# Nanobody variants against YjgF

The target is the translation initiation inhibitor YjgF from Acetobacter.

Target sequence: MGNTVQNSADHRSGPHARVERTSGGLKISGLCAPHPEGESIAEQCRAALEAGATLLADYGYSMQDVTRVTYLVSDTRDFPSCFPTLRHVFSAISPSVTLMWVKKFSNPHVRIEFELGVEQGPA

Starting nanobody, numbered sequentially along its chain: QLQLVESGGGLVQAGGSLRLSCTASGSAALMGWFRQGPGKEREFVAYIIISSGITYYADSVKGRFTISRDNAKNTLYLQMNSLKSEDTAVYYCAALRLGHGPGSVWGKGTRVTVSS

All structures and outcomes here are computed predictions, and none has been tested experimentally.

## The CDR3 loop and the target strand

Problem: What does P102->W, in the binder's CDR3 loop, do to the starting design?

Solution: The variant ranks lower. Tryptophan rests against target S91 as proline does, but the backbone hydrogen bond from binder G101 to target P95 disappears. The large ring may be hard to accommodate in this part of the loop.

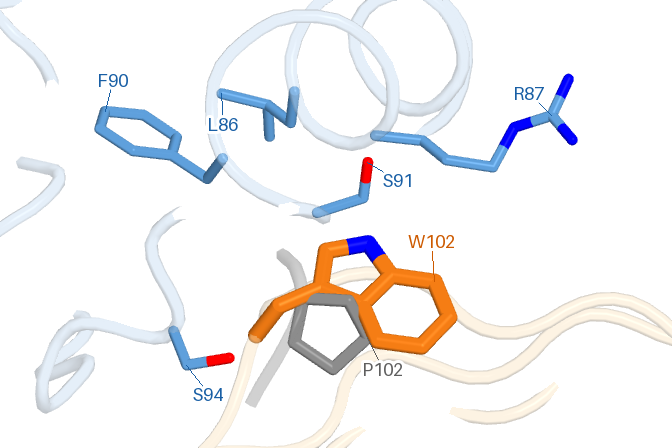
Binder P102->W near target R87, F90 and S91, with the old side chain in gray, the new one in orange and target residues in blue. Each close-up shows one of several predicted models, with close polar atoms joined by dashes; the text counts only contacts that most of the models share.

Problem: How does the design fare when two CDR3 glycines change together, G99->Y and G103->H?

Solution: The predicted loss is large. In the starting design, binder G99 forms a backbone hydrogen bond with V97 in a target strand, while G103 grazes target Y71, L86 and F90. The variant cannot be placed reliably on the target. Added bulk may distort the loop, though neither mutation can be singled out.

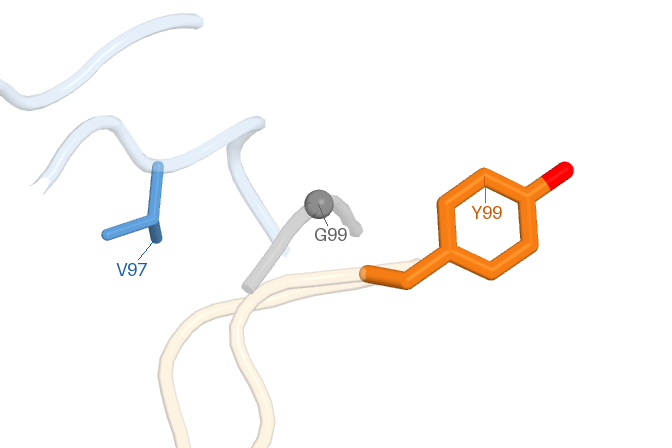
The G99->Y mutation of this pair, beside target V97.

Problem: What about smaller replacements at the same binder positions, G99->P and G103->S?

Solution: This variant also ranks far lower, and its binding geometry is uncertain. Proline restricts the backbone and lacks an amide hydrogen, so it could upset the pairing with target V97. Serine might instead crowd target Y71, L86 and F90; the two effects are not separated.

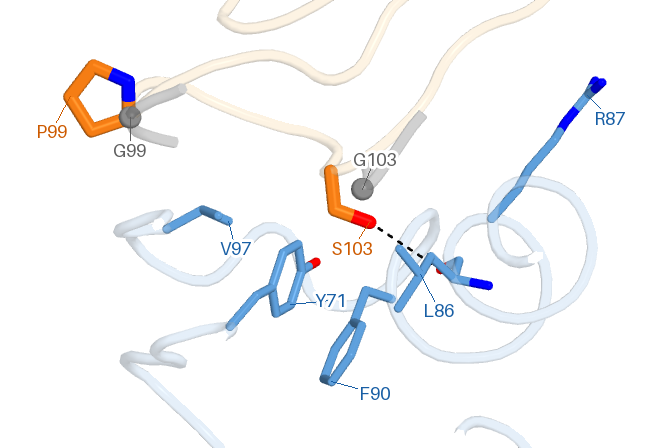
Binder G99->P and G103->S with target Y71, L86, R87, F90 and V97.

Problem: L98->R puts a positive charge in CDR3. Where does it rank?

Solution: It ranks lower than the starting design. Binder L98 only brushes target V97 and L99, and there is no dependable model of where arginine goes. Both target residues are nonpolar, so a charge may be poorly compensated beside them.

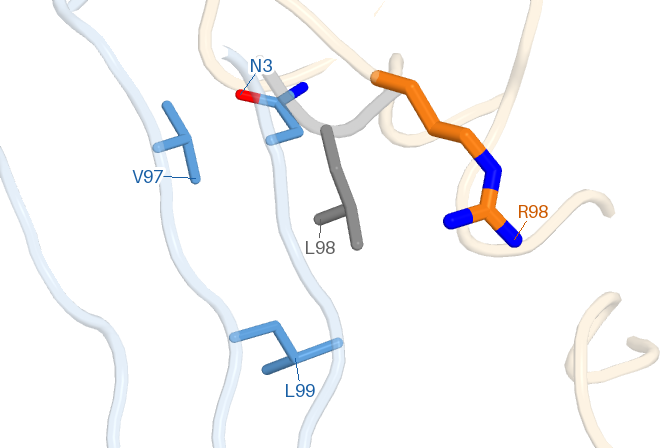
Binder L98->R near target N3, V97 and L99.

Problem: What follows from combining Y47->R, in the binder strand leading into CDR2, with G99->Y?

Solution: The pair is predicted to be severely damaging. Binder Y47 lies against target P80 and hydrogen bonds to the backbone of target T76, while G99 pairs with target V97. The variant has no reliable placement, perhaps because two separate parts of the interface are disturbed at once.

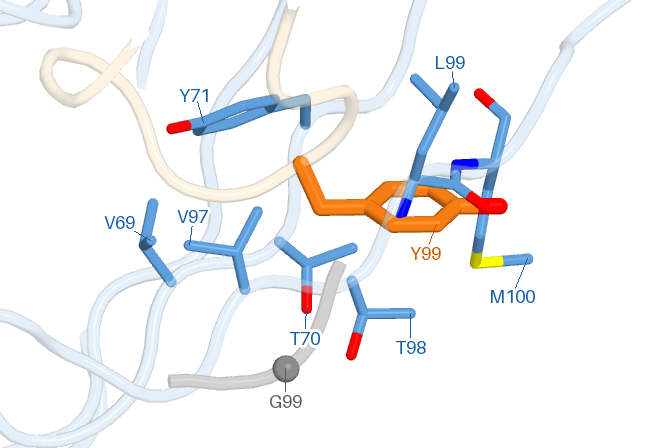
G99->Y near target Y71, V97, T98 and L99, with the variant overlaid on the earlier design's pose.

## The target's helical face

Problem: How does A94->V, at the base of the binder's CDR3, affect the design?

Solution: It is predicted to be tolerated, with the ranking essentially unchanged. Valine packs against target F83, which alanine scarcely reaches, and binder I49 gains contact with target W101. The added contacts bring no clear benefit, so the starting design remains the current lead.

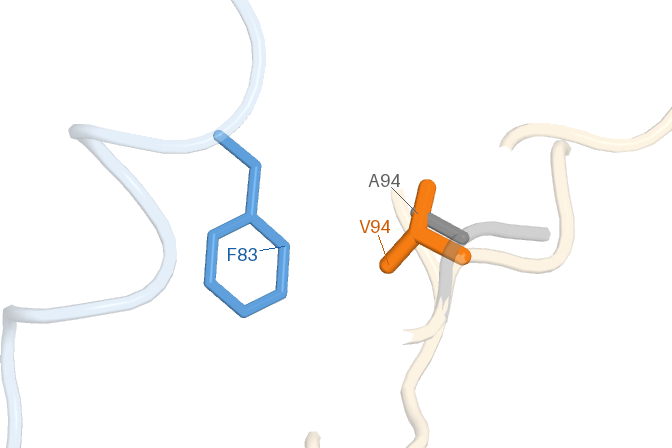
Binder A94->V beside target F83.

Problem: What is the effect of binder Y56->V, just after CDR2, together with S104->T in CDR3?

Solution: The result is a predicted loss. Threonine keeps serine's packing and its hydrogen bond to the backbone of target F83, and binder I49 again meets target W101. Valine, however, hardly reaches target T76 and R77, against which tyrosine rests. That thinner contact is a plausible cause, although threonine may contribute.

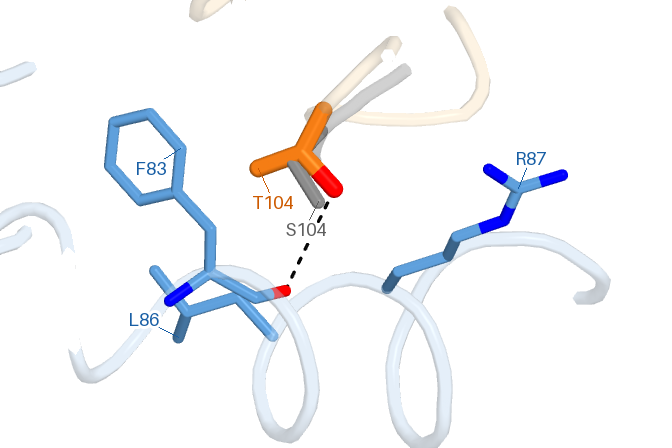
The S104->T mutation of this pair, with target F83, L86 and R87.

Problem: L96->M exchanges one nonpolar CDR3 side chain for another. How does it compare?

Solution: Methionine ranks lower. It retains leucine's contacts with target F79 and F83 and adds target Y71, while binder I49 picks up target W101. The contacts do not explain the loss, though a more flexible side chain may fill this aromatic site less firmly.

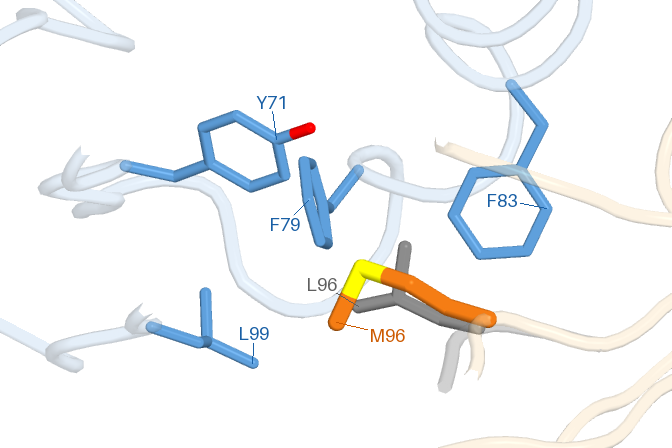
Binder L96->M among target Y71, F79, F83 and L99.

Problem: What happens when Y56->D gives the binder an acidic residue near target R77?

Solution: The variant ranks far lower. Tyrosine covers target T76 and R77, whereas aspartate yields no trustworthy arrangement of the complex. Opposite charges can attract, but so short a side chain probably cannot replace the ring's broad surface.

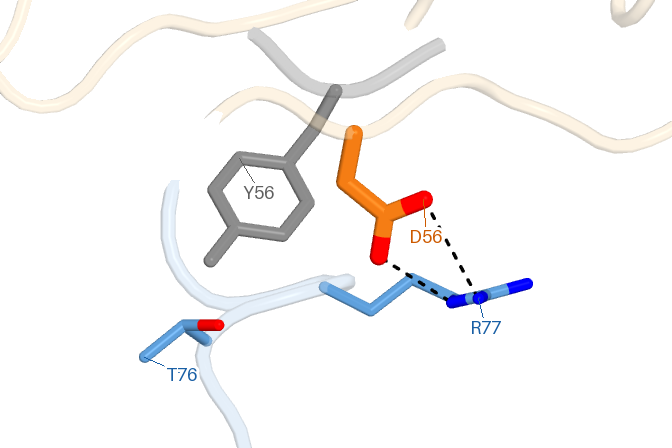
Binder Y56->D next to target T76 and R77.

## CDR3 and its surroundings

Problem: How does the design respond to P102->G, which removes the proline ring from CDR3?

Solution: The variant ranks higher and becomes the current lead. Glycine gives up proline's contact with target S91 and sits lightly against target P95 and V97, while binder I49 gains target W101. Binder G101 loses its hydrogen bond to target P95, as it does with P102->W, so that bond cannot by itself explain either outcome. A small, flexible residue may let the loop settle more comfortably.

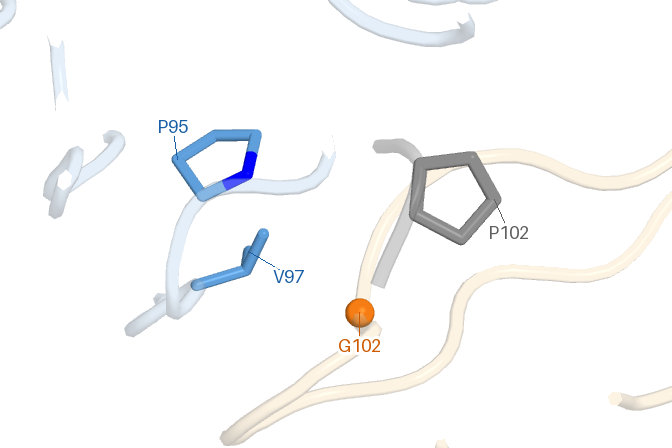
P102->G near target P95 and V97, with the old binder overlaid on the new pose.

Problem: With binder G102 carried forward, what does L96->R do?

Solution: A large loss is predicted. In the current lead, leucine nestles among target Y71, F79 and F83; with arginine, the binder's position is unresolved. Burying a charge among these rings probably costs more than the site can repay.

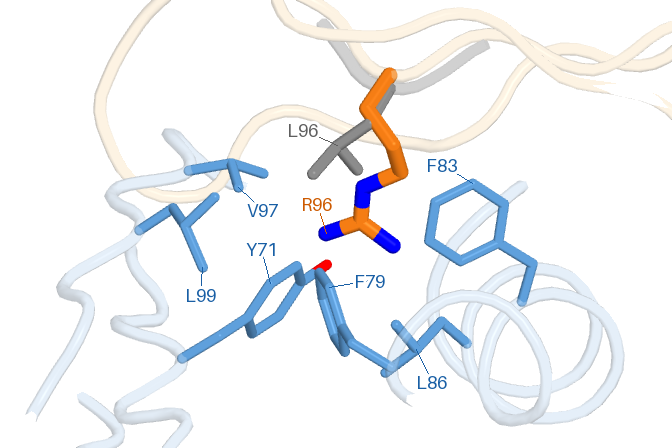
L96->R among target Y71, F79, F83 and L99, with the variant overlaid on the earlier design's pose.

Problem: Where does the CDR3 pair R97->W and G102->K rank?

Solution: It falls far below the current lead. Binder R97 has only marginal contact with target V97, as does G102 with target P95 and V97, and the variant gives no reliable complex. A long side chain at 102 may hinder the loop, but the tryptophan could also be responsible.

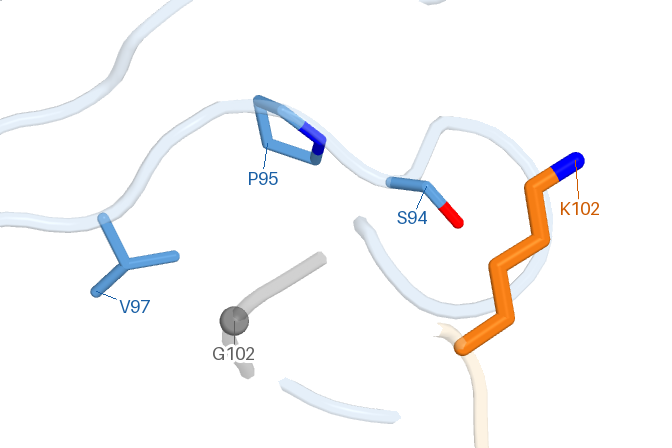
G102->K near target S94, P95 and V97, with the variant overlaid on the earlier design's pose.

Problem: What comes of binder I49->L in CDR2 combined with H100->G in CDR3?

Solution: The combination is predicted to be damaging. Leucine meets target W101 as isoleucine does, position 100 still only skims target S96, and binder L30 gains contact with target F83. These contacts offer no clear reason for the loss.

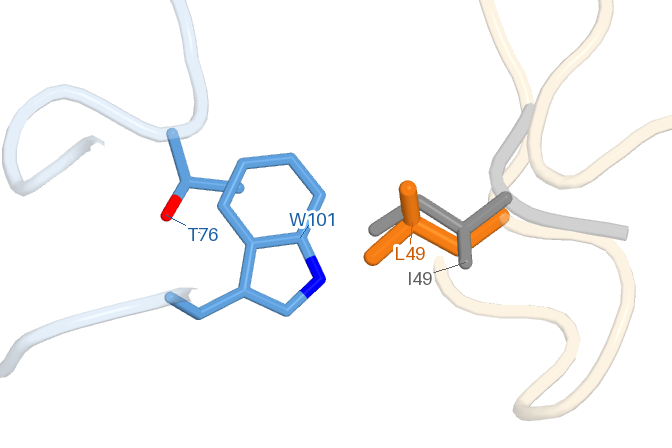
The I49->L mutation of this pair, with target T76 and W101.

Problem: How does binder G99->Y fare on its own?

Solution: It ranks far lower. The backbone hydrogen bond to target V97 survives, so the contacts leave the drop unexplained. Glycine may allow a backbone shape or close approach that tyrosine strains, which would also fit the earlier losses involving this position.

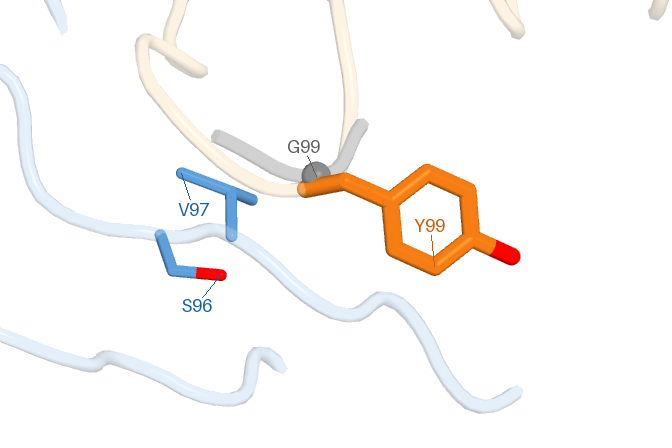
Binder G99->Y beside target S96 and V97.

## The aromatic patch and its rim

Problem: What is the outcome of binder L30->I, at the end of CDR1, together with Y56->E?

Solution: The pair is predicted to be strongly damaging. Isoleucine reaches target F79 and F83 as well as W101, which leucine already touches, and binder G101 regains its bond to target P95. Glutamate keeps contact with target R77 but loses T76. Losing the tyrosine ring may outweigh the added contacts, though the mutations are not tested separately.

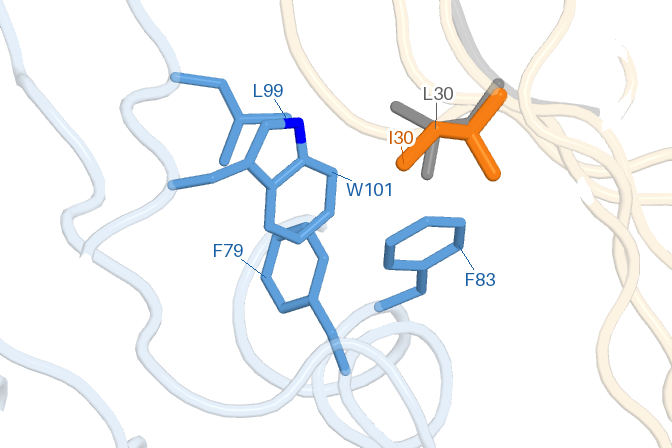
The L30->I mutation of this pair, with target F79, F83, L99 and W101.

Problem: How does a neutral, polar replacement in the binder, Y56->Q, compare with the current lead?

Solution: Glutamine ranks lower. Tyrosine's packing against target T76 and R77 dwindles to a light touch. Every variant that replaces Y56 loses ground, which suggests that this rim suits a broad aromatic side chain.

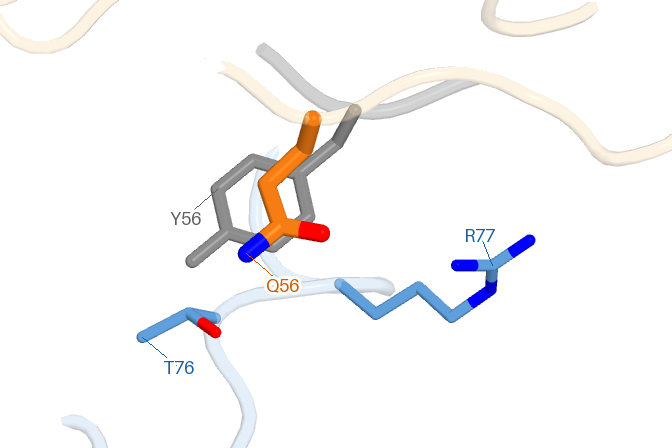
Binder Y56->Q next to target T76 and R77.

Problem: What happens when binder A94->V is paired with S104->A?

Solution: The pair brings a predicted gain, and both mutations join the current lead. Both positions stay against target F83, while alanine gives up serine's hydrogen bonds to the backbone of target F83 and R87. A more nonpolar surface may suit the phenyl ring. The earlier neutral result for A94->V points toward S104->A or the combination, but that test predates G102 and cannot settle the credit.

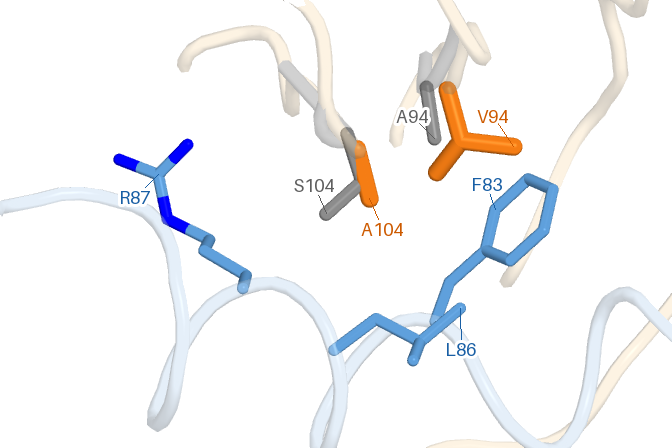
Binder A94->V and S104->A with target F83, L86 and R87.

Problem: On this background, what does L96->F in CDR3 do?

Solution: It is predicted to be advantageous and is kept. Phenylalanine preserves leucine's contacts with target Y71, F79 and F83 and extends to target V97 and L99. Elsewhere, binder S27 gains hydrogen bonds to target N3, and binder A29 packs against it. The rigid ring seems to fill the space between helix and strand better than leucine or methionine, without arginine's charge.

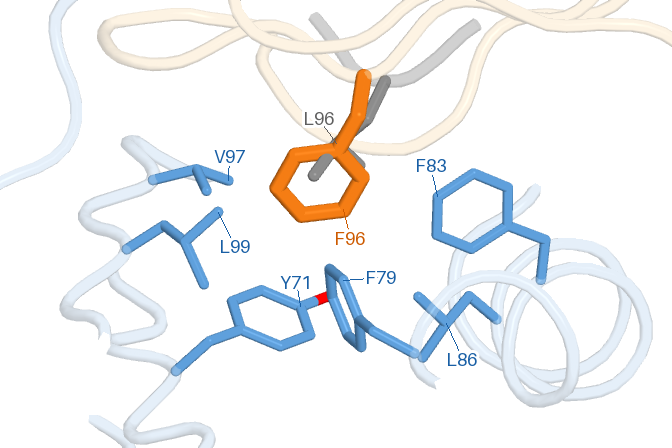
Binder L96->F among target Y71, F79, F83, L86, V97 and L99.

## The whole interface

The best design overall carries A94->V, L96->F, P102->G and S104->A. It ranks far higher than the start, and its interface is predicted with confidence.

Final sequence: QLQLVESGGGLVQAGGSLRLSCTASGSAALMGWFRQGPGKEREFVAYIIISSGITYYADSVKGRFTISRDNAKNTLYLQMNSLKSEDTAVYYCVAFRLGHGGGAVWGKGTRVTVSS

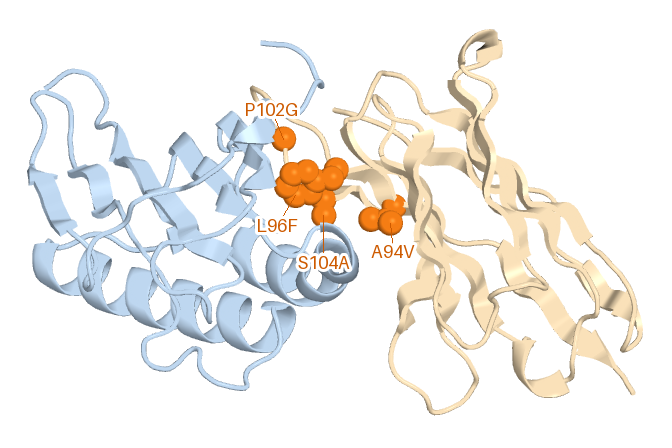
The final complex, with the target in pale blue, the binder in pale orange and the side chains that differ from the start as orange spheres.

The predictions favor nonpolar coverage of the target's aromatic patch. Binder F96 bridges the helix and strands, while F34, V94, A104 and W106 gather around target F83, and L30 and I49 meet target W101. At the rim, tyrosine is the preferred residue among those tried at binder position 56, lying over target T76 and R77. Binder Y47 adds packing and a hydrogen bond nearby.

Along the target strand, the predictions favor glycine at binder positions 99 and 102. In the final model, G99 pairs with the backbone of target V97, and both G101 and G102 bond to that of target P95. The changes to avoid are bulky side chains at binder positions 99 and 102, arginine at 96 or 98, methionine at 96, and smaller polar or acidic replacements for Y56.